# Side-chain swaps in a nanobody against acylphosphatase

The target is acylphosphatase from Gammaproteobacteria: MNEQGPICYTGTVSGKVQGVFFRAEARENARRLGLTGWARNLRDGRVEFMVCGDRDPVETFVSWLHQGTPLSKVDEVRLTSAPYKQFSGFEILKDHD

Starting nanobody, numbered sequentially along the chain: QVQLVESGGGLVQAGGSLRLSCAASGRTDSILGIGWFRQAPGKEREIVGAIDTLFGRTYYADSVRGRVTISRDYAQNTVYLQMNSLKPEDTAVYYCAAALTFTSGGGTSESEYDYWGQGTQVTVSS

Predicted complex (target, then binder):
Amino acid sequence: MNEQGPICYTGTVSGKVQGVFFRAEARENARRLGLTGWARNLRDGRVEFMVCGDRDPVETFVSWLHQGTPLSKVDEVRLTSAPYKQFSGFEILKDHD
Amino acid sequence: QVQLVESGGGLVQAGGSLRLSCAASGRTDSILGIGWFRQAPGKEREIVGAIDTLFGRTYYADSVRGRVTISRDYAQNTVYLQMNSLKPEDTAVYYCAAALTFTSGGGTSESEYDYWGQGTQVTVSS
């Protein structure tokens, strides 16, 4: 479980996390850290994400998810390992409507 | 697809120390949390402590806080529970458990754990 190649996690962030620039800041943080993946809003108010890259940058990104944006209030971050997948960047996906 | 084996249990006098080991094998790269639980005769199984593999953050139950430490050996895929200042009420079967999901503030409920070891007996005599 140590220094293997790039890793991926998928998960959700709960709280006041929609309409507060959360996904935009997630993309900026991912780009700054050289990470790929996506973020999108769910109908139940959560933000869903997938993040891939080297372990240390991914850990930094997950730490930021607990902090969020100045307008947000993060109640819970939940994640699990996901199969590695190549993305060209970090995208904000459209809502499921 | 994860197997866990506890070891290091035994008989120890009150005030003594014991180190339990939890060796993991199989798909260990998917483990995001390790918990230690214990069950005394006639009691429900209870959390002792937990560690996440993402940040290395630890949690300890109030009944053992200050007396136990959880640590990891990445090279051997082993998590340790160091127990000091043991009391007769610490007598129990101790289990390690592995979680494939990380939840902030979680890790204290049995339902969060996907794989369990068979347990190791710890007996503390007065």

All structures here come from a model, and all binding effects are predicted from them rather than measured.

## 1. F55N

Relative to the starting design, F55N makes the nanobody a far poorer predicted binder. Phe55, in CDR2, rests against Val62, Ser63 and His66 on a target helix. With asparagine there, the model finds no reliable pose. A small polar amide probably cannot replace the broad nonpolar surface that the ring offers this helix.

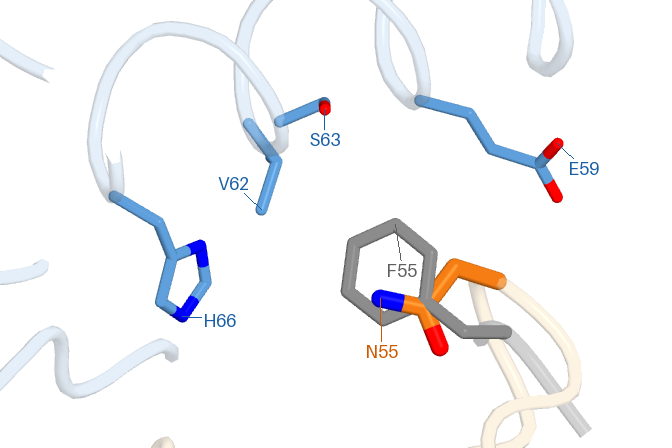
F55N near target Glu59, Val62, Ser63 and His66, with the old side chain in gray, the new one in orange and target residues in blue. In every panel, a dashed line is a polar contact in that particular model; a bond that most other predictions lack is treated as absent in the text.

## 2. F102E

The F102E variant is dropped, as it is predicted to bind much worse. Phe102, in CDR3, lies against target His66 and Leu79, and its backbone hydrogen-bonds to that of Leu79. The glutamate variant has no dependable placement on the target. The likely cost is twofold: the ring is lost, and a charge arrives beside a leucine.

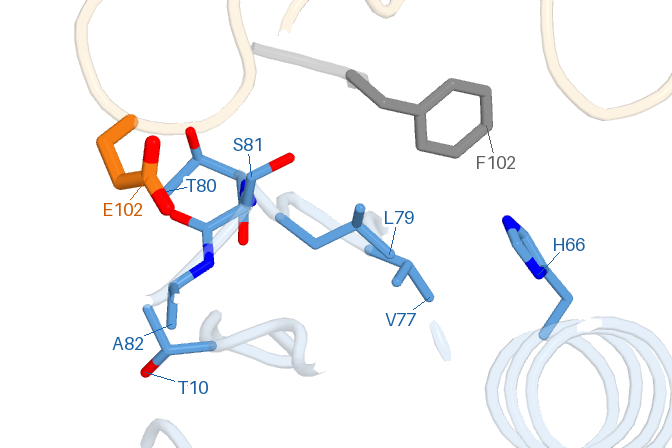
F102E, laid onto the earlier design's pose, with target residues including His66, Val77 and Leu79.

## 3. L54P

Model output for L54P shows impaired binding. Leu54, in CDR2, contacts Tyr9 and Leu79, both on target strands, and the proline variant's pose is uncertain. Proline has less reach and restricts the backbone, so it may both give up this packing and distort the loop that carries Phe55.

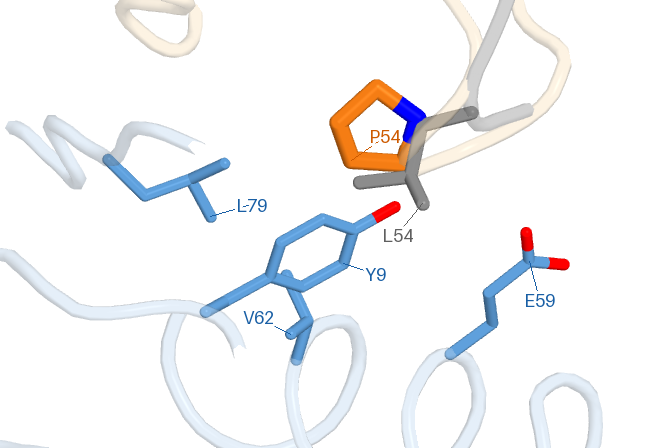
L54P with target Tyr9, Glu59, Val62 and Leu79.

## 4. L54R

Given L54R, the model expects greatly diminished binding. Leucine's packing against target Tyr9 and Leu79 gives way to a complex that cannot be placed with confidence. Target Glu59 is nearby, but arginine's length and charge seem ill suited to a spot otherwise lined with nonpolar surface.

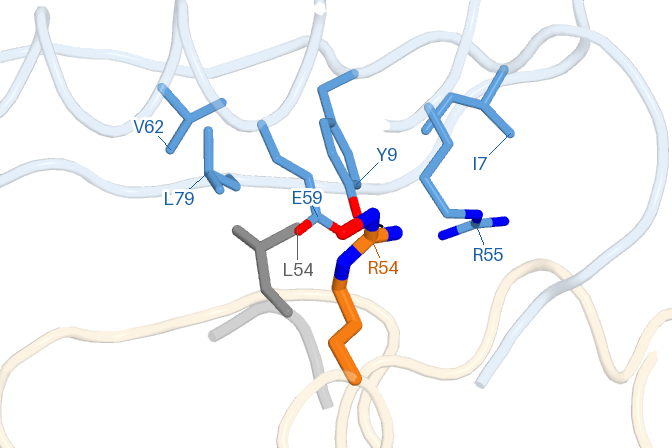
L54R with target residues including Tyr9, Glu59, Val62 and Leu79.

## 5. G105K

Relative to the running best, still the starting design, G105K makes the nanobody a better predicted binder. Gly105, in CDR3, has no lasting contact with the target, whereas lysine lies against target Glu76. Binder Thr103 also switches from packing against Glu76 to hydrogen-bonding with it. A positive side chain plausibly suits this acidic stretch of strand, although no salt bridge appears. The swap is carried forward.

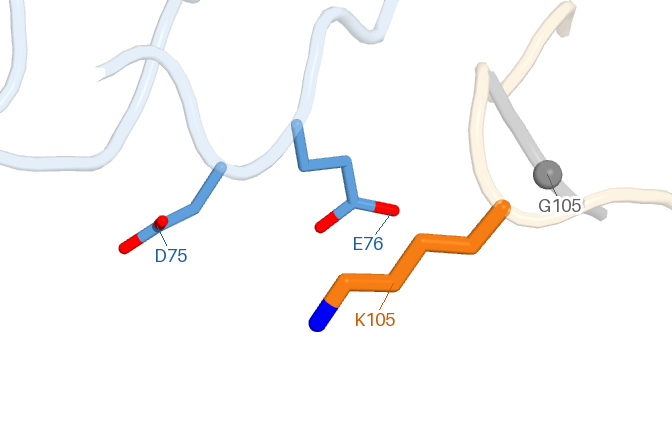
G105K beside target Asp75 and Glu76.

## 6. F102M

The F102M variant is set aside, with far weaker predicted binding. Methionine keeps the backbone hydrogen bond and packing with target Leu79 but loses His66. Elsewhere, binder Leu54 leaves Leu79, Thr101 leaves target Thr80, and Thr103 loses its bond to Glu76. Hydrophobicity alone appears insufficient: a flat ring may be needed to span helix and strand and keep neighboring residues seated.

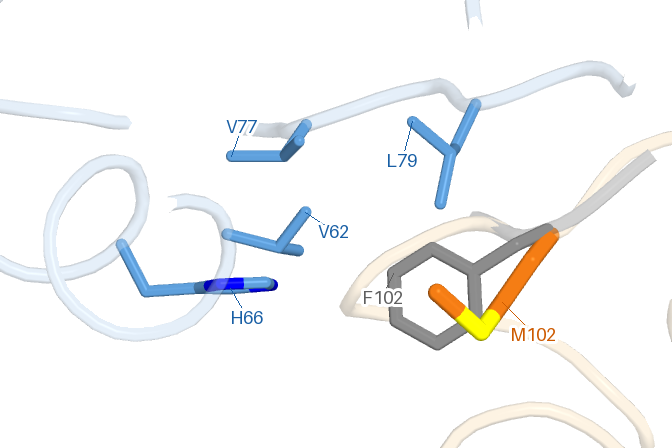
F102M with target Val62, His66, Val77 and Leu79.

## 7. T103D

For T103D, the model reports severely impaired binding. Thr103, in CDR3, hydrogen-bonds to target Glu76 and leans on Arg78, while the aspartate variant yields no trustworthy pose. Aspartate cannot ordinarily donate a side-chain hydrogen bond as threonine does, and it probably repels Glu76, whatever attraction Arg78 offers.

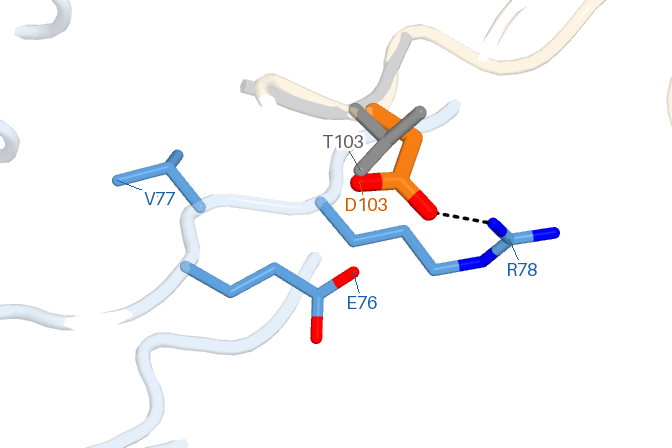
T103D with target Glu76, Val77 and Arg78.

## 8. T101S

With T101S, binding is expected to fall sharply. Thr101, in CDR3, touches target Thr80 in the running best, and with serine the model no longer settles on a pose. Serine keeps the hydroxyl and lacks only a methyl group, which suggests that some nonpolar bulk matters here.

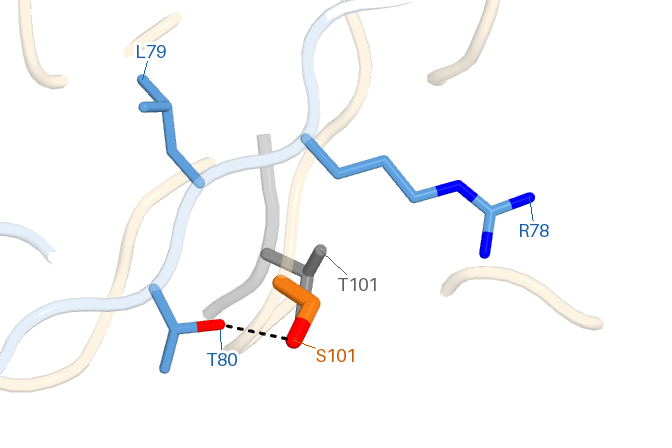
T101S with target Arg78, Leu79 and Thr80.

## 9. T101L

Relative to the running best, T101L gives a roughly equivalent predicted binder. Leucine extends threonine's contact with target Thr80 to Arg78 and Leu79. Read alongside serine, this suggests that the hydroxyl is dispensable when enough nonpolar surface remains. The wider contact brings no clear gain, so Thr101 stays.

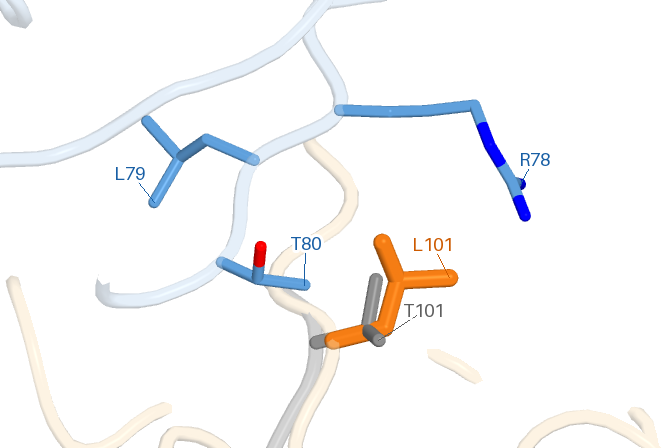
T101L with target Arg78, Leu79 and Thr80.

## 10. F102L

The F102L variant is rejected, as it is predicted to bind worse. Like methionine, leucine holds on to target Leu79 through both backbone and side chain but loses His66. The binder's Leu54, Thr101 and Thr103 again lose their respective contacts with target Leu79, Thr80 and Glu76, though binder Phe55 gains target Glu59. The penalty is milder than methionine's, but it too points to a need for a ring.

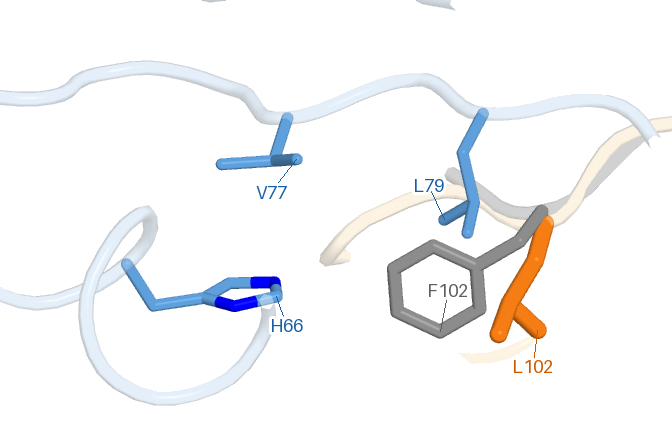
F102L with target His66, Val77 and Leu79.

## 11. L54W

Model output for L54W shows heavily impaired binding. Where leucine fits against target Tyr9 and Leu79, tryptophan leaves the pose unresolved. The indole is probably too bulky, which together with arginine suggests that room here is limited.

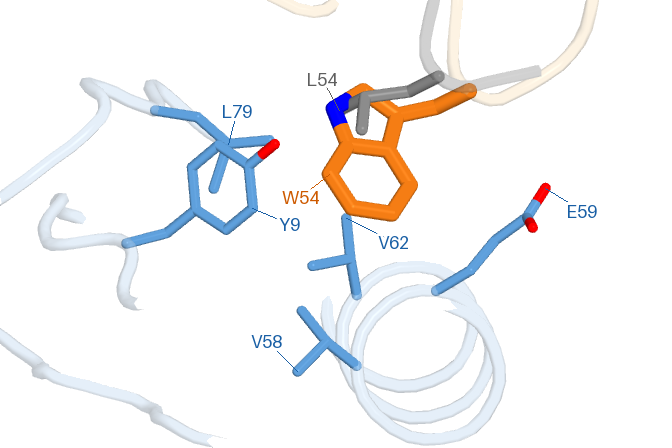
L54W with target residues including Tyr9, Glu59, Val62 and Leu79.

## 12. G107L

Given G107L, the model expects improved binding. Neither glycine nor leucine at this CDR3 position keeps a steady contact with the target. The difference appears further along the loop, where binder Glu112 forms a salt bridge with target Arg78. Replacing a flexible glycine may favor a loop shape that brings those charges together. The swap joins G105K in the running best.

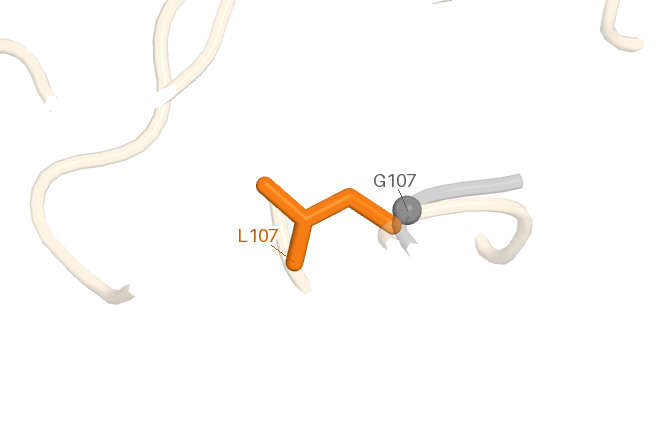
G107L, with no target residue close enough to be drawn.

## 13. D29F

Relative to the running best, D29F leaves the nanobody about as good a predicted binder. Asp29, in CDR1, only grazes target Ser81, and phenylalanine does the same. The position seems too peripheral for this change in chemistry to matter, and Asp29 is retained.

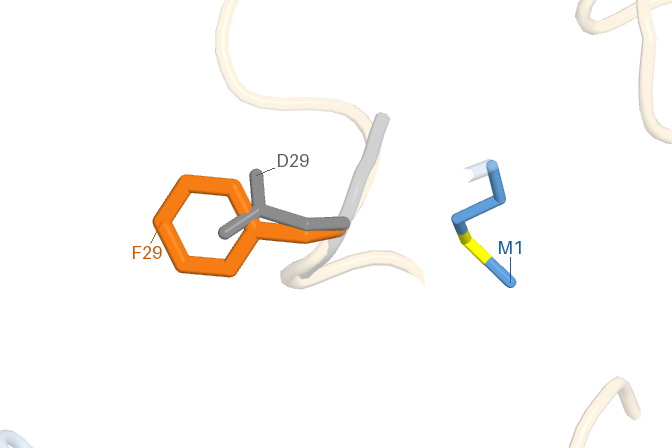
D29F near target Met1.

## 14. F102Y

The F102Y variant is a keeper, predicted to bind better. Tyrosine preserves phenylalanine's packing against target His66 and Leu79 and the backbone bond to Leu79, and it adds a hydrogen bond to His66. Binder Ser104 loses its contact with that histidine. Unlike glutamate, methionine and leucine, tyrosine keeps the ring, and its hydroxyl likely supplies the gain.

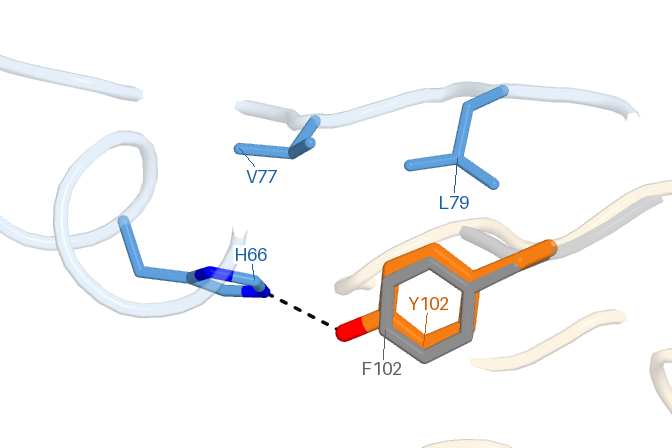
F102Y with target His66, Val77 and Leu79.

## 15. L54I

For L54I, the model reports improved binding. In the running best, Leu54 now contacts only target Tyr9. Isoleucine keeps that contact and also reaches Glu59 on the helix. It has leucine's size and nonpolar character but branches closer to the backbone, which may fit a space that proline, arginine and tryptophan do not. The swap is carried forward.

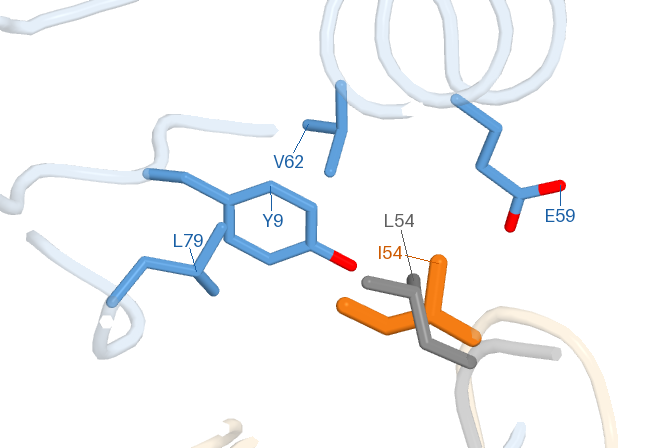
L54I with target Tyr9, Glu59, Val62 and Leu79.

## 16. S104V

With S104V, the model expects diminished binding. Ser104, in CDR3, sits against target Val77 and hydrogen-bonds to its backbone through both main chain and side chain. Valine loses all of this and merely brushes target His66.

The interface shifts as well. Binder Ile54 moves from target Glu59 to Leu79, Phe55 trades His66 for Glu59, and Tyr102 loses its hydrogen bond to His66. Binder Thr103 picks up a bond to the Val77 backbone, apparently without making up the loss. A small hydroxyl side chain seems to anchor the loop here.

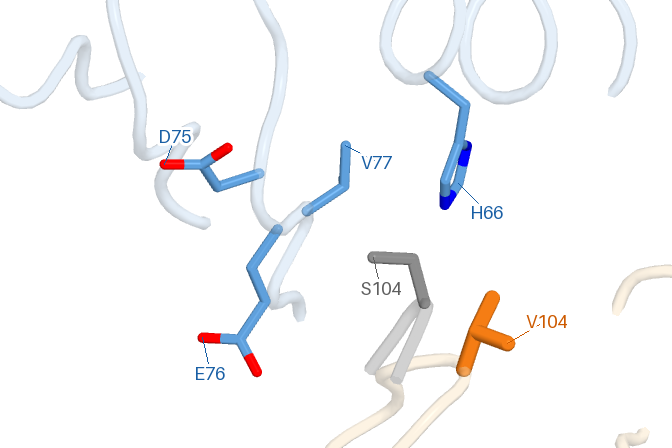
S104V with target His66, Asp75, Glu76 and Val77.

## 17. S109K

Relative to the running best, S109K makes for much the same predicted binder. Neither serine nor lysine at this CDR3 position engages the target consistently. Unlike the lysine at position 105, this one finds no partner, and Ser109 stays.

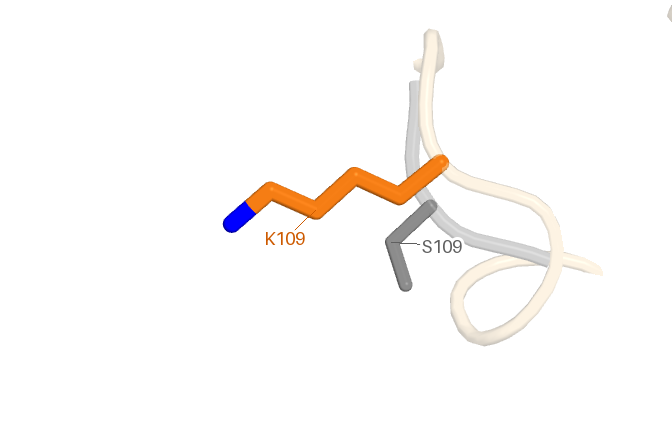
S109K, with no target residue near enough to be shown.

## 18. S104R

The S104R variant is discarded, with much weaker predicted binding. Arginine gives up serine's hold on target Val77 and lies against His66 instead. As with valine, binder Phe55 loses His66 and gains Glu59, Tyr102 loses its hydrogen bond to His66, and Ile54 shifts from Glu59 to Leu79. Binder Thr103 gains packing against target Glu76. The long side chain probably cannot fit where serine does, and so displaces its neighbors from the histidine.

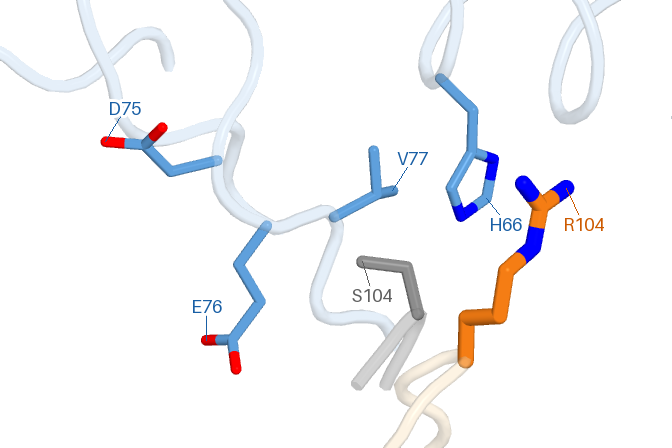
S104R with target His66, Asp75, Glu76 and Val77.

## 19. T103Q

Model output for T103Q shows strongly impaired binding. Threonine hydrogen-bonds to target Glu76, whereas glutamine bonds to Arg78 and lies against it. Binder Ser30 also gains a backbone hydrogen bond to target Ser81. These contacts do not readily explain so large a drop, though both glutamine and aspartate suggest that threonine's short reach to Glu76 is hard to replace.

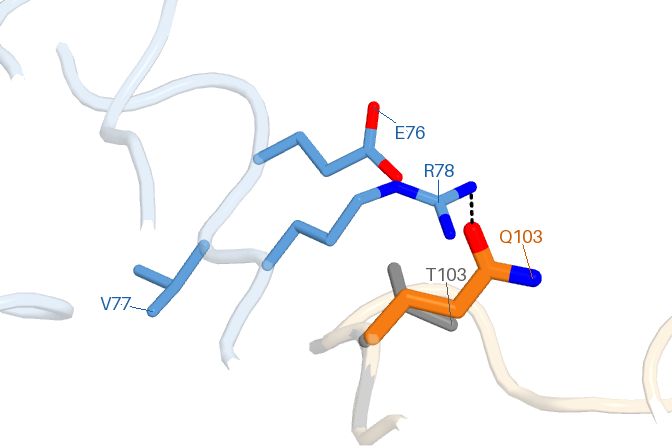
T103Q with target Glu76, Val77 and Arg78.

## The best design

The best design carries L54I, F102Y, G105K and G107L. It is predicted to bind far better than the starting nanobody, and its interface is modelled with confidence.

Its sequence is: QVQLVESGGGLVQAGGSLRLSCAASGRTDSILGIGWFRQAPGKEREIVGAIDTIFGRTYYADSVRGRVTISRDYAQNTVYLQMNSLKPEDTAVYYCAAALTYTSKGLTSESEYDYWGQGTQVTVSS

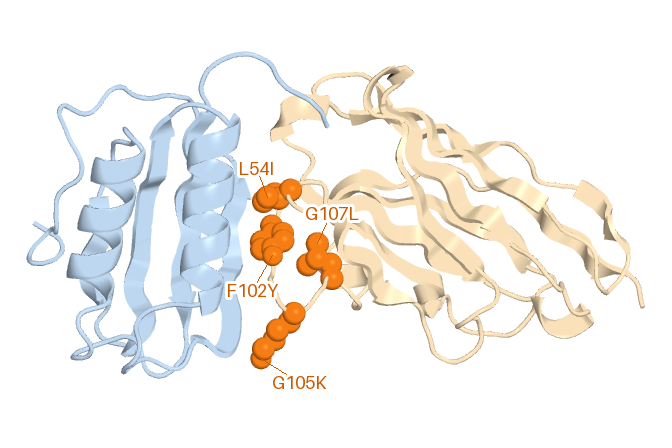
The whole final complex, with the target in pale blue, the binder in pale orange and the side chains that differ from the start as orange spheres.

## What this target wants from a binder

The predictions favor a CDR3 that pairs its backbone with the target strand at Val77 and Leu79. Binder position 102 does best with an aromatic ring spanning target His66 and Leu79, preferably tyrosine, which also hydrogen-bonds to the histidine. Position 104 favors serine against the Val77 backbone, and position 103 favors threonine facing Glu76. Position 101 needs some nonpolar bulk, from either threonine or leucine.

In CDR2, the model prefers to keep Phe55 against the target helix at Val62, Ser63 and His66. Position 54 suits a medium-sized branched hydrophobe against target Tyr9, with isoleucine ahead of leucine. Binder Leu32 also contacts target Tyr9, Leu79 and Thr80, though its role is untested.

At the rim, the predictions reward charges that have partners: binder Lys105 beside target Glu76, and binder Glu112 with target Arg78, a pairing that appears once Leu107 replaces glycine. The swaps tried at peripheral positions 29 and 109 make little difference.

The predictions argue against removing the ring at 55 or 102, putting proline or a large side chain at 54, trimming 101 to serine, and replacing Thr103 or Ser104 with the longer, charged or nonpolar residues tried there.